How does a small helical protein grip a surface that is both highly charged and partly greasy? The target here, a metallopeptidase from Gammaproteobacteria, offers a site where lysines and arginines surround aromatic and aliphatic side chains, with stretches of exposed loop backbone in between. The binder is a 75-residue miniprotein. All structures and outcomes below come from calculation, not measurement.

Target sequence: MIAQLTAEQEQLVIDETARYIQLANSLLSTDYQVIPVKFDLTGHTIGMYKRSREQILIRYNALIFSKYFKQNLQQTVPHEVAHYIIDKQFSKKKVLPHGPEWRAMMQQFGAKASRTAQYDLSDIPKRRYSTVPYRCDCQTHQLGVRRHNKVVQRKTNYFCRQCGELLKAV

Starting binder, the first working design: DDEENMSEEELEEEDEAQELAWRLYQGGTPRERFEALEYYYYNRRLFRLVYRFLKRHLSRREFRRLMRRFRRRFQ

Modelled complex:
Amino acid sequence: MIAQLTAEQEQLVIDETARYIQLANSLLSTDYQVIPVKFDLTGHTIGMYKRSREQILIRYNALIFSKYFKQNLQQTVPHEVAHYIIDKQFSKKKVLPHGPEWRAMMQQFGAKASRTAQYDLSDIPKRRYSTVPYRCDCQTHQLGVRRHNKVVQRKTNYFCRQCGELLKAV
Amino acid sequence: DDEENMSEEELEEEDEAQELAWRLYQGGTPRERFEALEYYYYNRRLFRLVYRFLKRHLSRREFRRLMRRFRRRFQ
């Protein structure tokens, strides 16, 4: 059973997020603003830096943070802050989200430049999504609607991780 | 293959790598293809994903050139 984050724990996460932003400002001689934090993610997404026309913020998953509080403070918080900093640093340039630039920022934060440690999320509900069947010569795949829509809109294609063949809708 | 056991972040990283590999096949320069492999060099799972796709879909000559340059960089 996973306890909910307390208001005190939420404030600690907010404070740590701000601390990493100010650390980046010190390291880079910048003045990027501390941005809002929300605890509204569900499913198995741990954290997310979000930028839209209307807002810039960082979102966290309260249940996952409650379950792995210290590990998330040490790794997830700098992970998402690094996305914010890199977005500000390279706003006019195509930069891969977990590329050398992001990895360098993580290194300067003293955080691992790898994905979060494998968490046991079996006791946290997944969001259920519709899927669409695709195939290659070796097997059938179930693509989520988001991937499927990108294929239909001709934005991209996906391929089998085993054989490398492009996936085709069944 | 354990997509059901991957975090959403790991799935997003895989999507990013696959979408990049697709673009590089469609119209990437030799430099861009080399940079993609260099970029993923220390992430073995994603490197193998991009490598396998490019190996399967680039011409034999294009792939040999790419790998000759890559081996020279990481020899």

Trial 1: What happens with Tyr40→His and Arg52→Asn, in the binder's second and third helices?

Result: Predicted binding is greatly improved, and this becomes the working design. Position 40 only grazes target Leu96 before and after. Asn52 keeps arginine's hydrogen bond to the backbone of target Arg161, adds one to the Gln162 backbone and packs against that residue. Binder Trp22, Tyr25 and His57 also gain contact with target Phe159. A neutral amide plausibly suits this positive loop, though neither replacement is tested alone.

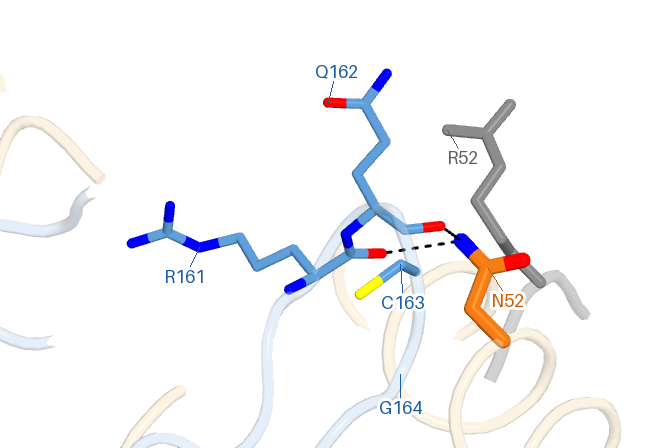
Arg52→Asn beside target Arg161 and Gln162, with the old side chain gray, the new one orange and target residues blue. Here and below, any dashes link polar atoms that lie close in one sampled model; a bond that most other predictions lack is treated as absent in the text.

Trial 2: How do Glu8→Gly and Glu13→Arg fare in the first helix?

Result: The pair is predicted to be harmless, but is not kept. Gly8 retains a backbone hydrogen bond to target Thr45 while losing packing and a salt bridge to Arg127. Arg13 trades target His98 and Arg115 for Pro97. Those glutamate contacts appear dispensable.

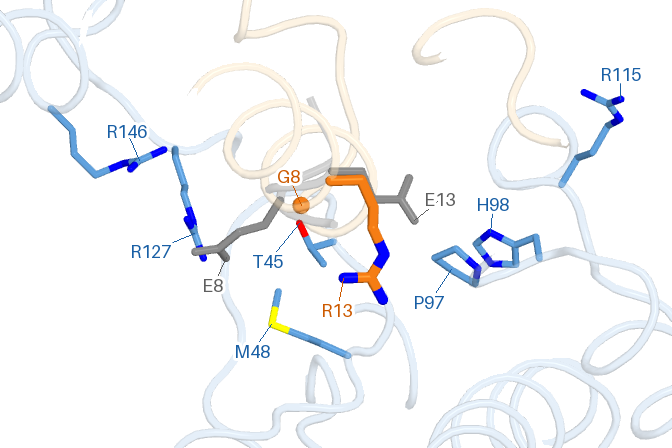
Glu8→Gly and Glu13→Arg, with target Thr45, Pro97, His98, Arg115 and Arg127.

Trial 3: What about Trp22→Val, also in the first helix?

Result: The calculation strongly disfavors it. Tryptophan lies against target Thr156, Asn157, Phe159 and Leu166, whereas the valine variant cannot be placed reliably. Valine probably covers too little of this patch and has no polar group to compensate.

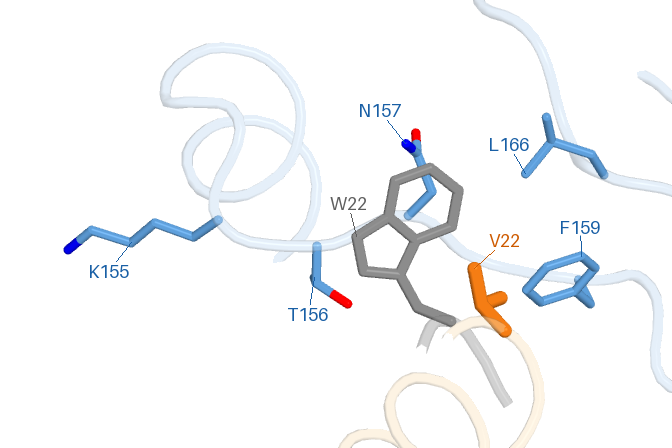
Trp22→Val, laid onto the earlier pose, near target Thr156, Asn157, Phe159 and Leu166.

Trial 4: What does Asp15→Leu do on the same helix?

Result: It is predicted to be very harmful. Aspartate forms a salt bridge with target Arg147, and with leucine no dependable complex emerges. Losing a negative charge beside that arginine is a likely cause.

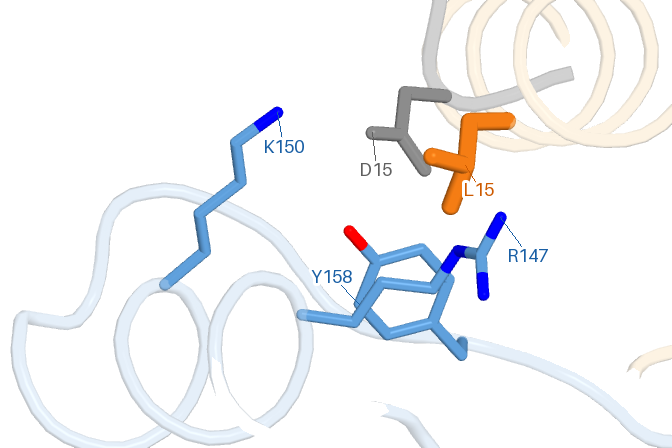
Asp15→Leu near target Arg147, Lys150 and Tyr158.

Trial 5: And Glu10→Asp, earlier in that helix?

Result: Predicted binding is sharply reduced. Glutamate pairs with target Arg115, while the variant's binding position is uncertain. Aspartate has the same charge, so its shorter reach or weaker preference for helices may be responsible.

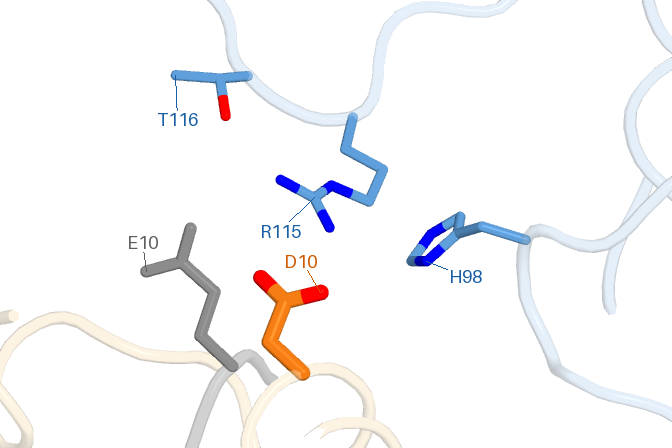
Glu10→Asp near target His98, Arg115 and Thr116.

Trial 6: How does Trp22→Asn compare?

Result: Predicted binding is essentially unchanged, and tryptophan stays. Asparagine gives up target Phe159 and Leu166, but still touches Thr156 and Asn157 and hydrogen-bonds to the latter. That polar contact, which valine's side chain cannot make, may offset the lost packing.

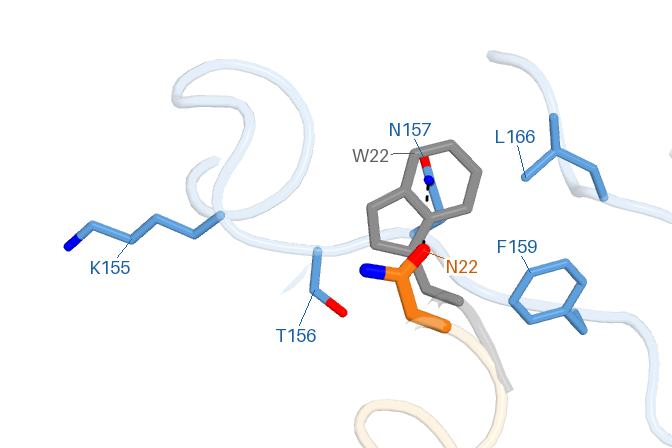
Trp22→Asn near target Thr156, Asn157, Phe159 and Leu166.

Trial 7: What follows from Ala21→Gly in the first helix and Tyr42→Met in a loop?

Result: Together they are predicted to be very harmful. Ala21 rests on target Phe159 and Tyr42 on Pro100, but the variant yields no trustworthy arrangement. Glycine removes a methyl group and can loosen a helix, and methionine lacks a ring to stack on proline. Either could matter.

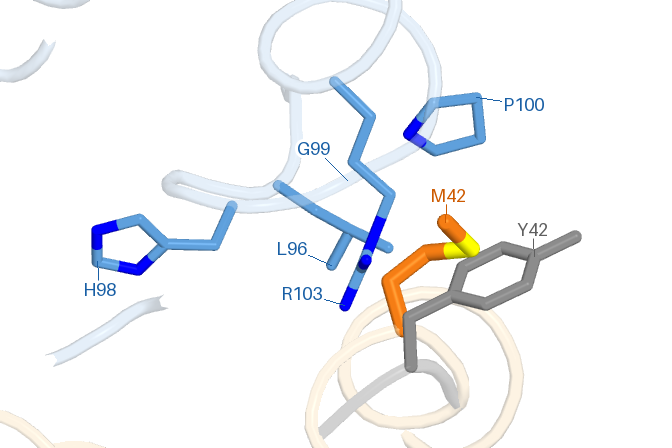
Tyr42→Met, laid onto the earlier pose, near target Leu96 and Pro100.

Trial 8: What is the effect of Glu14→Leu in the first helix?

Result: This replacement is heavily disfavored by the calculation. Glutamate bridges target Arg147 and Arg161, while leucine merely leans on Arg147. Binder Glu13 also loses its salt bridge to target Arg115. Lost charge pairing may contribute, though this trial cannot show that position 14 requires an acid.

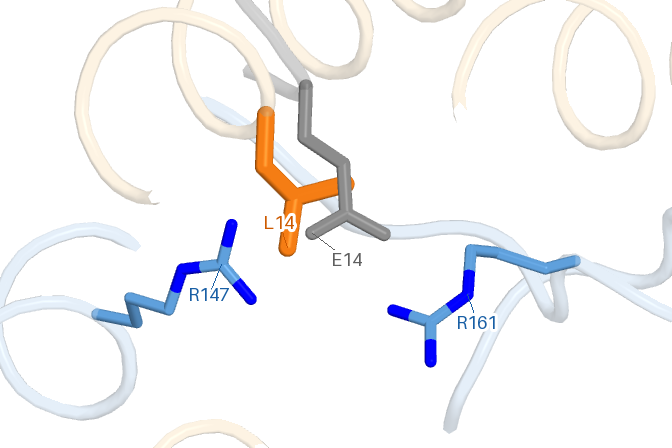
Glu14→Leu with target Arg147 and Arg161.

Trial 9: How about Glu13→Gln with Phe53→Gln, in the first and third helices?

Result: Predicted binding is reduced. Gln13 hardly reaches target His98 and loses the Arg115 salt bridge. Gln53 still meets target Phe159, but a polar amide is probably a poorer partner than an aromatic ring. Position 13 tolerated arginine in trial 2, which points tentatively to position 53.

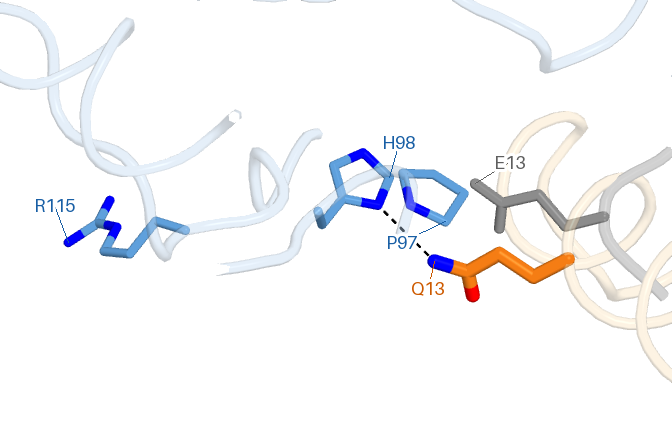
Glu13→Gln near target Pro97, His98 and Arg115.

Trial 10: Where does Trp22→Thr leave things?

Result: It is predicted to be harmless, with no gain to carry forward. Threonine keeps contact with target Thr156 and Asn157 and hydrogen-bonds to the Asn157 backbone, while binder Asp15 picks up target Lys150 and Tyr158. Threonine is shaped much like valine, so its hydroxyl likely makes the difference.

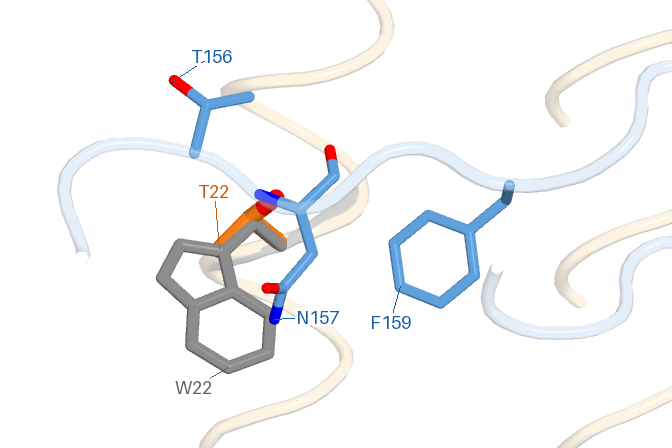
Trp22→Thr, with the old binder laid onto the new pose, near target Thr156, Asn157 and Phe159.

Trial 11: What comes of Asp15→Tyr with Tyr39→Leu in the second helix?

Result: Predicted binding is greatly reduced. Tyr15 packs against target Leu143, Arg147 and Tyr158 but forfeits the salt bridge. Leu39 adds target Lys94 to its neighbors Val95 and Leu96, and the binder shifts position. As in trial 4, removing the charge at 15 may be costly, although the second replacement clouds the comparison.

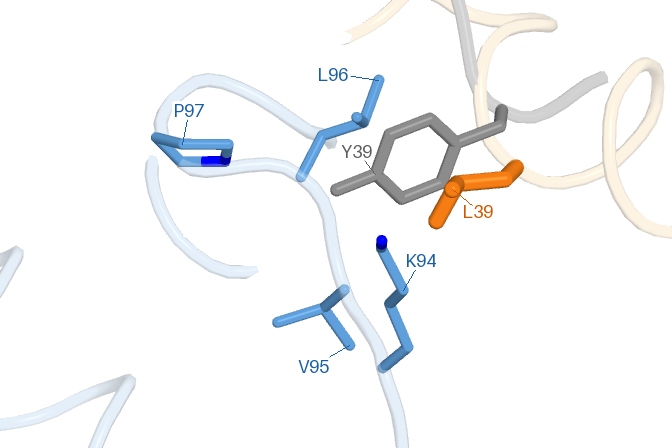
Tyr39→Leu beside target Lys94, Val95 and Leu96.

Trial 12: What about Asp2→Trp and Glu9→Tyr, near the binder's N-terminus?

Result: The calculation is indifferent, so the working design stands. Trp2 settles against target Arg161, which aspartate only brushed. Glu9 hydrogen-bonds to target His83 and His98 but sits near the like-charged Glu80. Tyr9 instead packs among these residues and hydrogen-bonds to Glu80 and the target's Tyr49 backbone. The contacts do not explain the lack of gain.

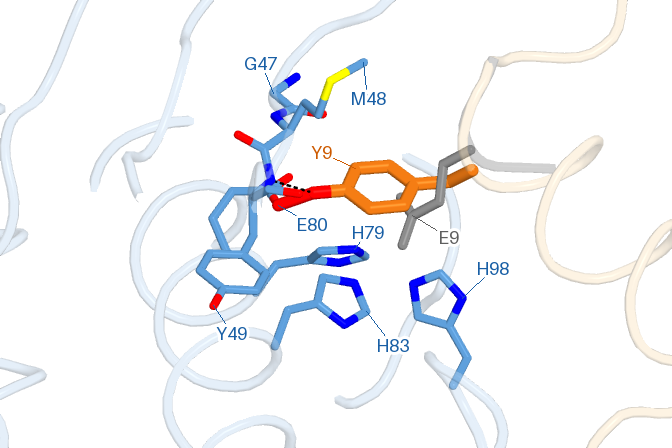
Glu9→Tyr among target Tyr49, Glu80, His83 and His98.

Trial 13: How do Glu14→Trp and Glu38→Asp, in the first and second helices, turn out?

Result: Predicted binding is about unchanged, and neither is kept. Trp14 abandons target Arg147 and Arg161, and position 38 has no lasting contact either way. Binder Asp15 gains target Lys150 and Tyr158, perhaps compensating. The Glu14 salt bridges can evidently be lost, so they cannot fully explain leucine's result.

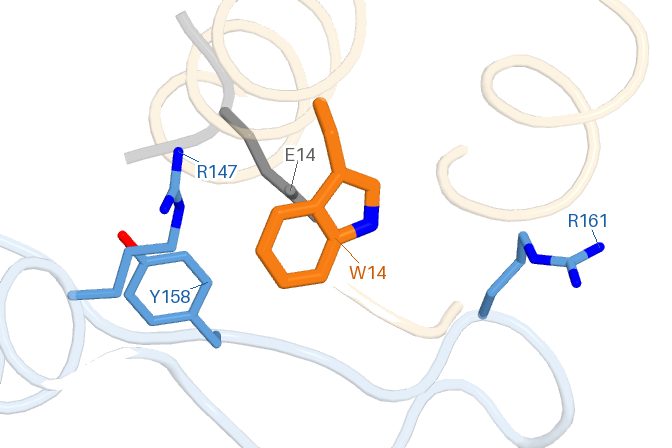
Glu14→Trp near target Arg147, Tyr158 and Arg161.

Trial 14: What does Ala21→Leu do in the first helix?

Result: It is predicted to be helpful and joins the working design. Both side chains touch target Phe159, but leucine presumably covers more of the ring. Binder Asp15 also gains packing against target Arg147 and Tyr158 and a salt bridge to Lys150.

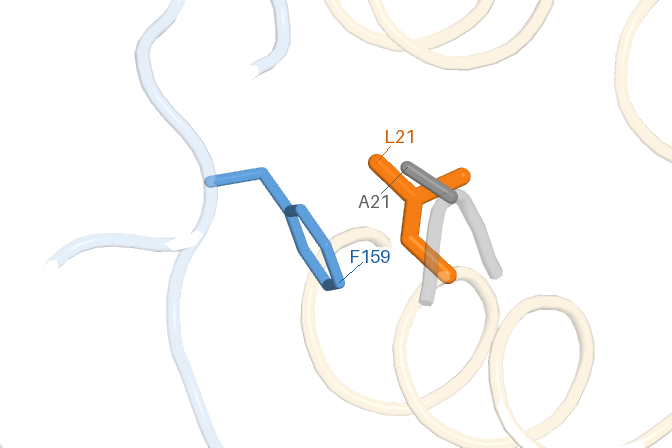
Ala21→Leu against target Phe159.

Trial 15: What happens with Glu38→Arg and Leu49→Asp, in the second and third helices?

Result: The pair is disfavored by the calculation and dropped. Position 38 still makes no persistent contact. Asp49 packs against target Arg161, as leucine does, and adds a salt bridge. That may not repay the cost of stripping water from a charge, or Arg38 may be unwelcome near a positive target.

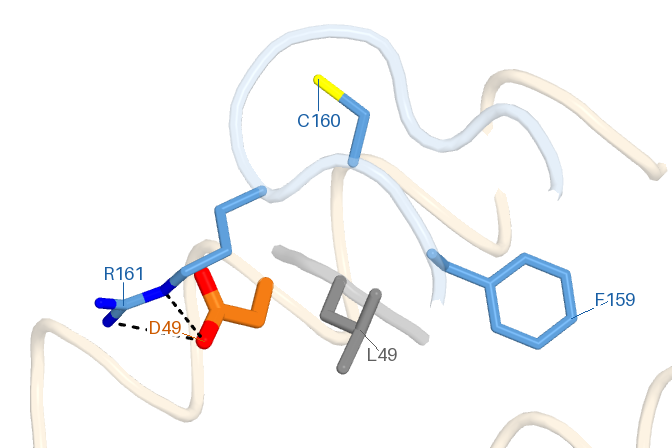
Leu49→Asp near target Phe159, Cys160 and Arg161.

The best design carries Ala21→Leu, Tyr40→His and Arg52→Asn. Its interface is confidently modelled, and predicted binding is greatly improved over the start.

Final sequence: DDEENMSEEELEEEDEAQELLWRLYQGGTPRERFEALEYHYYNRRLFRLVYNFLKRHLSRREFRRLMRRFRRRFQ

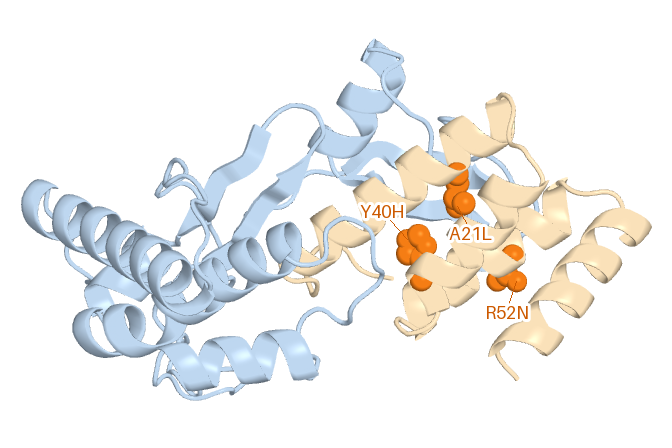
The final complex, with the target pale blue, the binder pale orange and side chains that differ from the start as orange spheres.

For this target, the predictions favor surrounding its Phe159 with binder Leu21, Trp22, Tyr25, Phe53 and His57. Position 21 does best with leucine. Position 22 accepts tryptophan or a small side chain that hydrogen-bonds to target Asn157, but not valine. Binder Asn52, favored together with His40, engages the backbone of target Arg161 and Gln162.

The predictions also favor an acidic first helix, especially Asp15 facing target Arg147 and Lys150, and glutamate over aspartate at 10. Glu14 is a sound choice without being indispensable. They argue against leucine at 14 or 15 and, less certainly because these came in pairs, against glycine at 21, methionine at 42 and polar replacements at 49 or 53. Extra contacts alone, even salt bridges, do not guarantee better predicted binding.